# Tuning a minibinder against an ABM domain-containing protein

The target is an ABM domain-containing protein from Actinomycetes.

Target sequence: MSDQNDVTDAQQRATELWTTTQPGVPLFMNVTLTIQPERREEFLTVLREVLPAARAEPNCSYLHVGQSMTDPDVFVLSEGWHDLAEYRDVVLPKPYFQTYLKISESTYARPRIVVPLTSVEPM

Starting binder sequence: MKLTEEELYELYRDFRRFFFDITMAAAFSGAGSEAREFYEENEEFLWAIWQRLQKALEEKEKQ

Backbone model:
Amino acid sequence: MSDQNDVTDAQQRATELWTTTQPGVPLFMNVTLTIQPERREEFLTVLREVLPAARAEPNCSYLHVGQSMTDPDVFVLSEGWHDLAEYRDVVLPKPYFQTYLKISESTYARPRIVVPLTSVEPM
Amino acid sequence: MKLTEEELYELYRDFRRFFFDITMAAAFSGAGSEAREFYEENEEFLWAIWQRLQKALEEKEKQ
Repeated sequence: MSDQNDVTDAQQRATELWTTTQPGVPLFMNVTLTIQPERREEFLTVLREVLPAARAEPNCSYLHVGQSMTDPDVFVLSEGWHDLAEYRDVVLPKPYFQTYLKISESTYARPRIVVPLTSVEPM
Repeated sequence: MKLTEEELYELYRDFRRFFFDITMAAAFSGAGSEAREFYEENEEFLWAIWQRLQKALEEKEKQ
């Protein structure tokens, strides 16, 4: 296999995935957050405040959050957004969302883990 | 060099966007891809910078 093909494929993937400008590309993902134990209540406070507003976004398809049954500092967000580019460029920058992110991210014990998903059911 | 609170927040905001974008780019890439390998090799370094920025902003906001 030529080295040129490998470089071109990597450039295309990096350019096309998260950075798409194509409208109507859905975003489905699970996000695992691990929270510093001493800041868990602070995290839950801002999380509970943001959820109704985030769910009310026209772009939000679903937004569910659960706490691990075995690790009280671990939370999994299950998120669906109708338009990835709009989520990235319009929803995330909104003041209420940025206020949540600033506080929430300060409570993390480690980097978020993101698993992007596609549906196994016919759409 | 002394950064104002606003200048520090702008640096924090820009680094947050950069770190988030790299995280997402790696997540959307296949195993063994260049994007994922770059993230995995640099995650601890990026995390350390991020924590330093967060702490610096918190300390500035208390002043």

Nothing here is measured in an experiment: structures and binding effects alike are computational predictions.

## The binder's two helices

Is a binder with A27V, E43D and E58A predicted to bind less well than the starting design, the first baseline? Yes, far less well. Originally, A27 in helix 1 rests against target V114 and P116, while in helix 2, E43 meets target P111 and E58 pairs with target R39. The variant cannot be placed reliably, and no single mutation can be blamed.

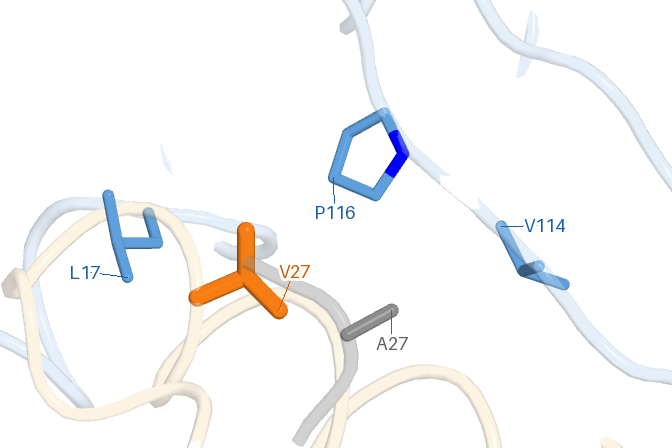
A27V, overlaid on the earlier pose near target L17, V114 and P116, with the old side chain gray, the new one orange and target residues blue. Only one of the repeated predictions is pictured each time, with dashes for its possible hydrogen bonds; the description keeps to bonds found in a majority of the models.

How does E43D alone stack up against the baseline on predicted binding? Behind it. Aspartate, one carbon shorter, only grazes target P111, and binder Y12 loses contact with target K102. Weaker packing against the proline may explain the drop.

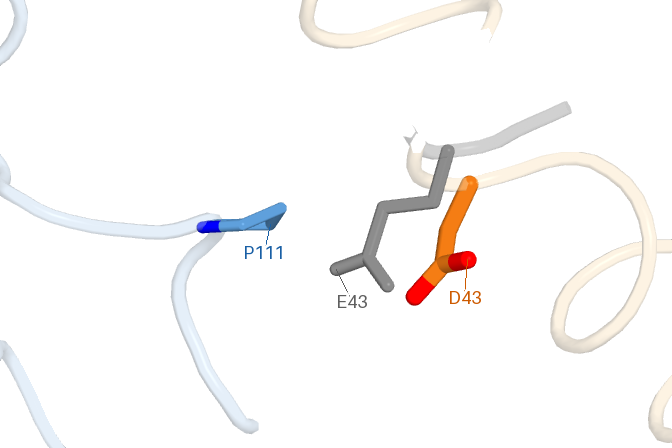
E43D beside target P111.

Gain, loss or no change from F20A? A predicted loss. The helix 1 phenylalanine lies against target W18, L92 and R112. The alanine variant's placement is uncertain, but a methyl group probably leaves too much of this space empty.

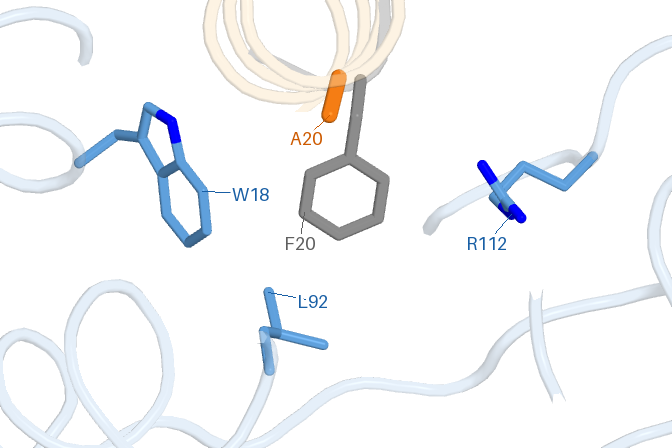
F20A with target W18, L92 and R112.

How should R16T, D21G and E43D together rank against the baseline? Far below it in computed binding, with no dependable pose. Binder R16 normally touches target L101 and forms a salt bridge with target E105, while binder D21 hydrogen-bonds to target W18. The drop exceeds that of E43D alone, suggesting a further cost from one or both helix 1 mutations.

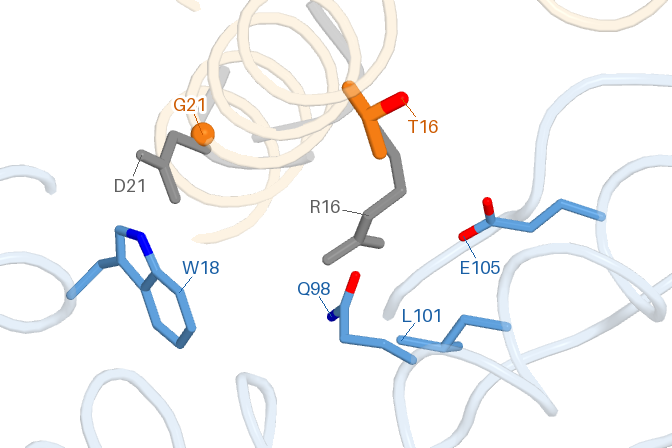
R16T and D21G with target W18, Q98, L101 and E105.

Is the design with M24V and E43L expected to bind less well than the baseline? Yes. Binder M24 spans target W18 and V114, and binder E43 meets target P111. Short, branched valine may lack methionine's reach, but two mutations and an unreliable pose leave the cause open.

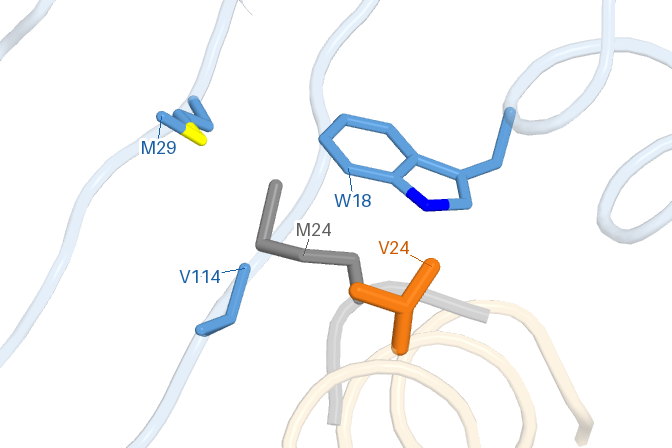
M24V with target W18, M29 and V114.

How does F20Y with Q54G compare with the baseline? It falls behind in predicted binding. Tyrosine keeps the ring's contacts and adds a hydrogen bond to target Y87. Glycine gives up glutamine's hydrogen bond to the backbone of target E105, and binder E58 loses its bridge to target R39. Glycine may also loosen helix 2, though neither mutation is tested alone.

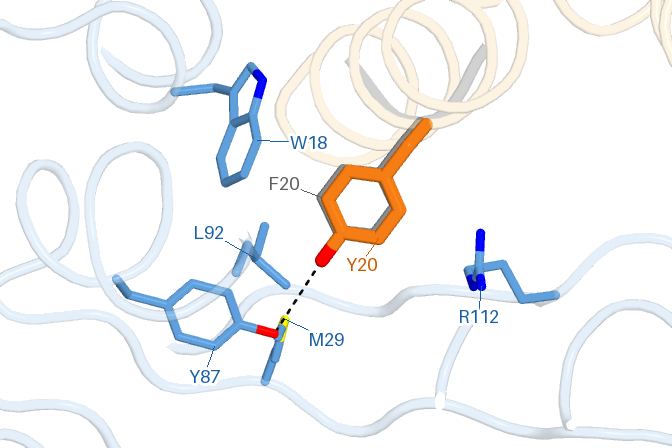
F20Y with target W18, M29, Y87, L92 and R112.

## The target loops around W18 and P111

Gain, loss or no change from A25K? A predicted gain, making this the new baseline. The helix 1 alanine brushes target W18, and lysine extends that light contact to target T15 and T19. Its length may help, but such faint contacts do not clearly explain the gain.

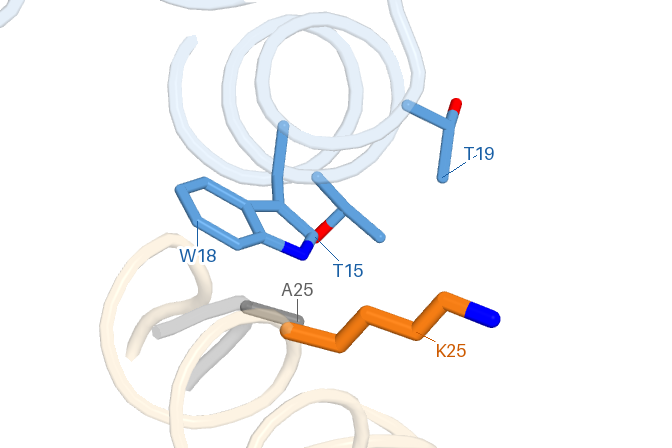
A25K near target T15, W18 and T19.

Where does the design with E43N, W47F and E58R rank? Above the baseline in computed binding, so all three helix 2 mutations carry forward. Phenylalanine preserves tryptophan's packing along target Y108 to P111, while asparagine only skims that proline. Binder E58 had little contact in the baseline, whereas arginine forms a salt bridge with target E42, despite the like charge of target R39 nearby. Binder Q51 also gains a hydrogen bond to the backbone of target Y108, and binder Q54 meets target S106. The credit cannot be divided.

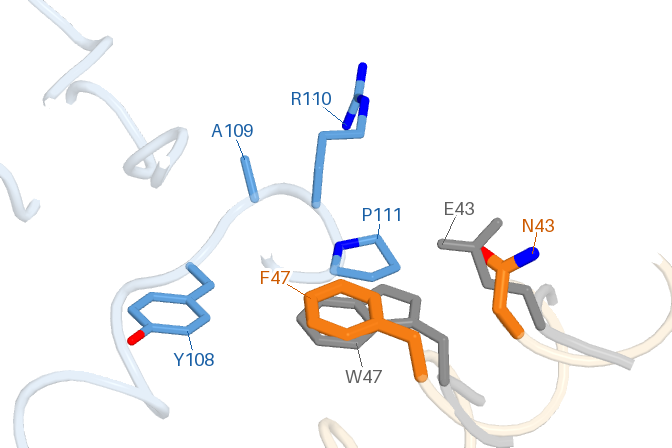
W47F and E43N with target Y108, A109, R110 and P111.

Does D21T weaken predicted binding? No, it stays about the same, and the baseline is retained. Threonine loses aspartate's hydrogen bond to target W18 and keeps only a glancing contact, suggesting that this bond is dispensable.

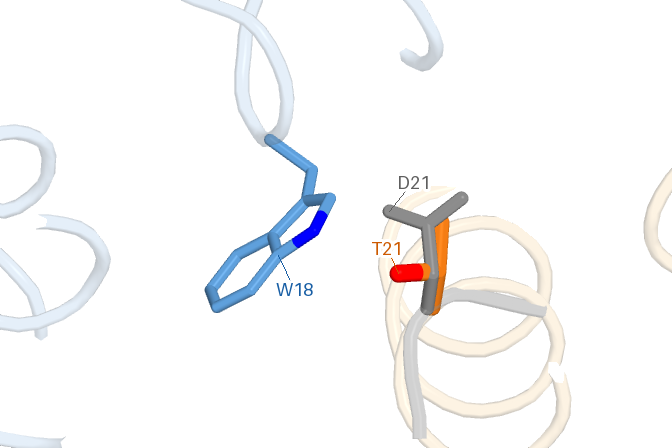
D21T beside target W18.

How does A31H stack up against the baseline? Roughly level in modelled binding, and it is not kept. Neither side chain in this binder loop makes lasting contact with the target, which probably explains the tolerance.

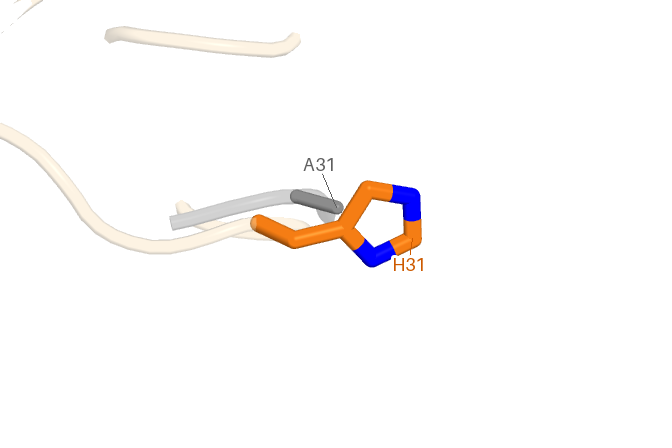
A31H, with no target residue close enough to draw.

Gain, loss or no change from T23E with N43V? A computed gain, and both join the baseline. In helix 1, T23 already leans on target R112, and glutamate keeps that contact while adding a salt bridge. Valine restores packing on target P111, offering a nonpolar surface to the proline ring. Either or both may outweigh two lost contacts, binder D21's bond to target W18 and binder L57's packing on target K102.

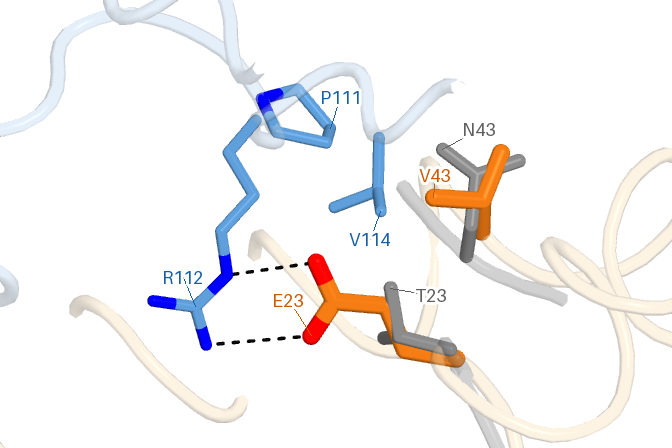
T23E and N43V with target P111, R112 and V114.

## The target helix around K102 and the flanking patches

How should E44K with L57M be ranked against the baseline? Far below it in predicted binding. These helix 2 positions lose their light contacts with target P111 and K102, respectively. Binder Q51 loses its bond to target Y108, although binder D21 regains its bond to target W18. These modest changes do not explain so large a drop; the charge reversal may contribute.

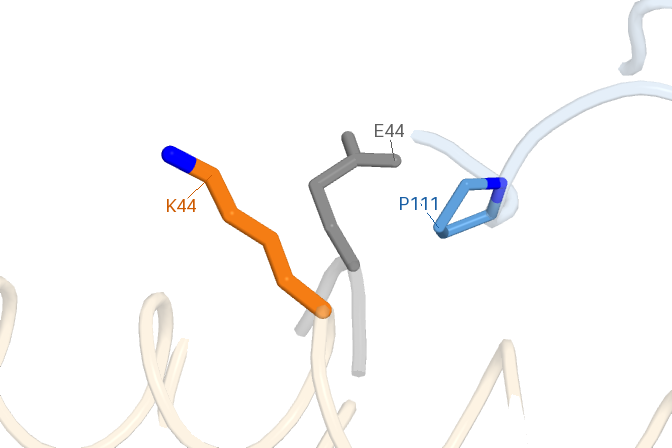
E44K near target P111.

Is the design with R16W, F47I and Q54T predicted to bind less well than the baseline? Yes, by a wide margin, and its pose shifts. Tryptophan lies against target L92, Q98 and L101 but replaces arginine's salt bridge to target E105 with a hydrogen bond. Isoleucine holds only P111 of the target loop that phenylalanine covered. Threonine loses glutamine's contacts with target E105 and S106. Binder R17 also ends up near the like-charged target R88, so several costs probably add together.

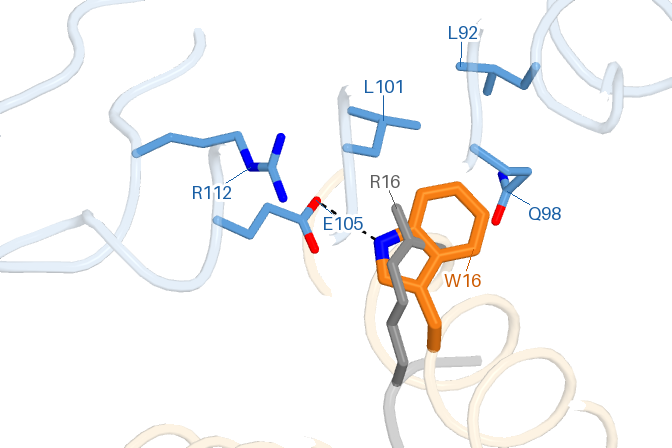
R16W with target L92, Q98, L101, E105 and R112.

How does F28I with E61Y fare against the baseline? It is far behind in computed binding. The ring of binder F28 contacts target L17, W18, L27 and P116, and binder E61 forms a salt bridge with target K102. No trustworthy pose emerges, but a smaller side chain on that hydrophobic patch and a missing charge are both plausible costs.

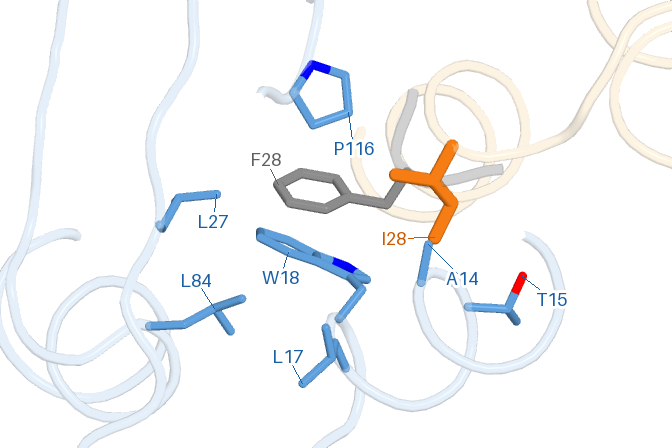
F28I with target residues including L17, W18, L27 and P116.

Gain, loss or no change from R16K, F20L and S33T? A predicted loss. Lysine keeps the bridge to target E105 and adds a hydrogen bond to target Q98, while binder loop position 33 stays clear of the target. Leucine loses phenylalanine's packing on target W18 and L92 and scarcely reaches target R112, making it the likeliest cause, though an unproven one.

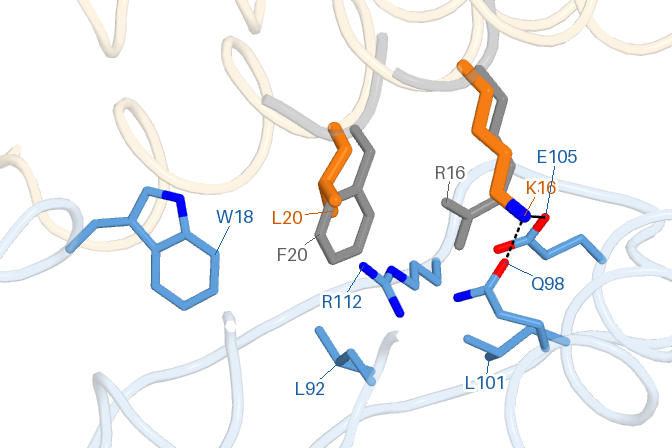
R16K and F20L with target W18, L92, Q98, L101, E105 and R112.

Where do F20M, W50Q and Q54L together rank? Above the baseline in predicted binding, and all three are kept. Flexible methionine retains contact with target W18 and L92, which leucine at that position did not. Glutamine gives up most of tryptophan's contact with target E105, but L54 trades a hydrogen bond for packing against target K102, E105 and S106, plausibly using their carbon portions. That target helix also gains contacts from binder Y9, Y12 and R16. Broader coverage may explain the gain, which belongs to the set.

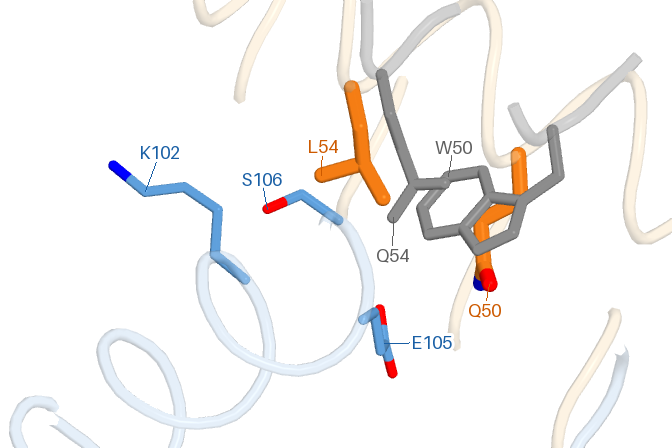
Q54L and W50Q with target K102, E105 and S106.

## The binder's aromatic side chains and their neighbours

Is the Y39D design expected to bind less well than the baseline? Yes. The helix 2 tyrosine lightly touches target P111 and R112, whereas aspartate makes no stable contact, and binder F28 loses target L27. The tyrosine may help position the binder's helices, since its direct contacts seem too faint to explain the loss.

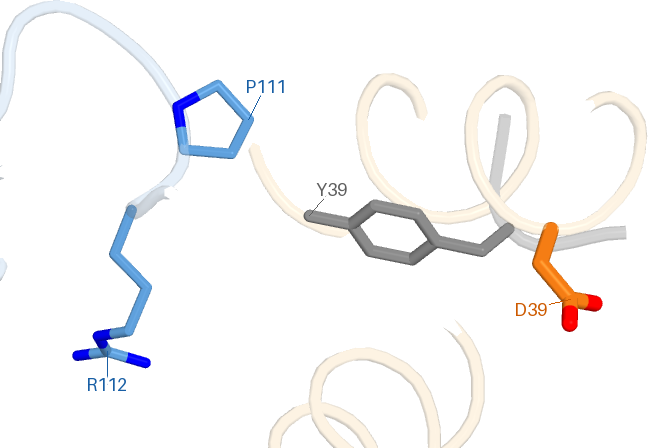
Y39D near target P111 and R112.

How does F28W with F47L stack up against the baseline? Behind it in modelled binding. Tryptophan keeps target L17, L27 and P116 but loses target W18. Leucine keeps target R110 and P111 but loses target Y108 and A109. Both appear to fit less completely than phenylalanine, and a new contact between binder M24 and target M29 does not make up the difference.

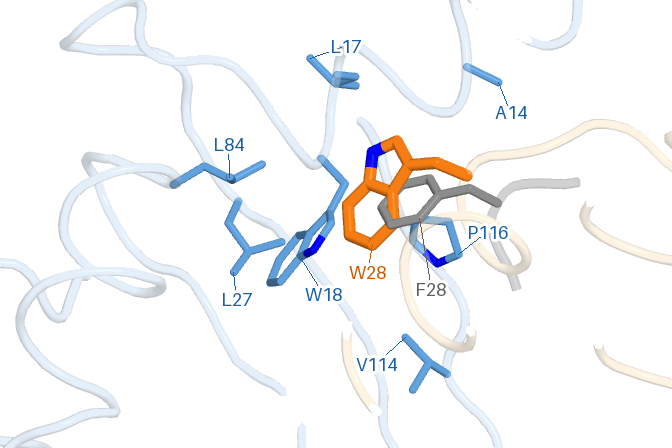
F28W with target residues including L17, W18, L27 and P116.

Gain, loss or no change from Y12M, D21N and M24Q, all in helix 1? A predicted loss. Methionine still meets target K102 but lacks tyrosine's hydrogen bond to target E105. Asparagine preserves the bond to target W18. Glutamine, more polar than the methionine it replaces, stays on target W18 but loses target V114. The contacts point to positions 12 and 24 without separating them.

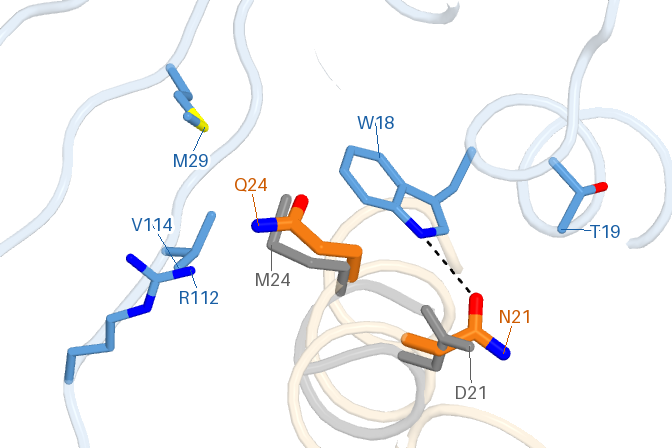
M24Q and D21N with target W18, T19, M29, R112 and V114.

## The whole interface

The best design is the baseline reached with F20M, W50Q and Q54L. Relative to the start it also carries T23E, A25K, E43V, W47F and E58R, and it is predicted to bind far better.

Final binder sequence: MKLTEEELYELYRDFRRFFMDIEMKAAFSGAGSEAREFYEENVEFLFAIQQRLLKALREKEKQ

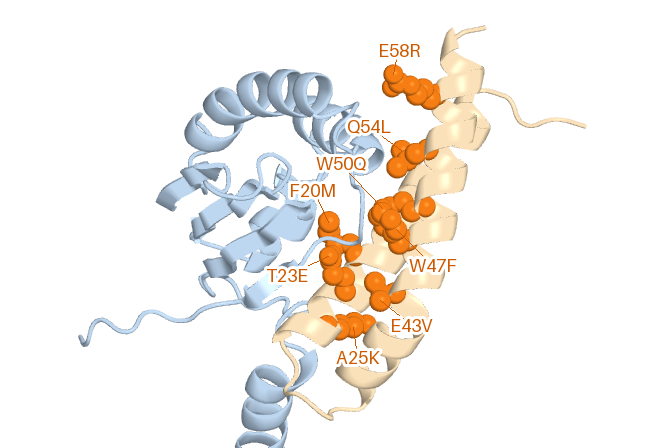
The final complex, with the target pale blue, the binder pale orange and side chains that differ from the start as orange spheres.

On binder helix 1, the predictions favor hydrophobic coverage of target W18, L92, V114 and P116: methionine or phenylalanine at 20, methionine at 24, alanine at 27 and phenylalanine at 28. Around that core they favor lysine at 25, glutamate at 23 facing target R112, and Y12 and a positive residue at 16 facing target E105.

On binder helix 2, they favor valine at 43 and an aromatic ring at 47 against the target loop from Y108 to P111, leucine at 54 against the target helix, and retention of Y39. Binder R58 and E61 supply charge partners for target E42 and K102. Many of these preferences rest on grouped mutations and remain tentative individually.

Threonine at binder position 21 and histidine at 31 are tolerated. The predictions argue against alanine at 20 and aspartate at 39 or 43 and, less directly, against branched aliphatic side chains at 20, 24, 28 or 47 and the pairing of E44K with L57M.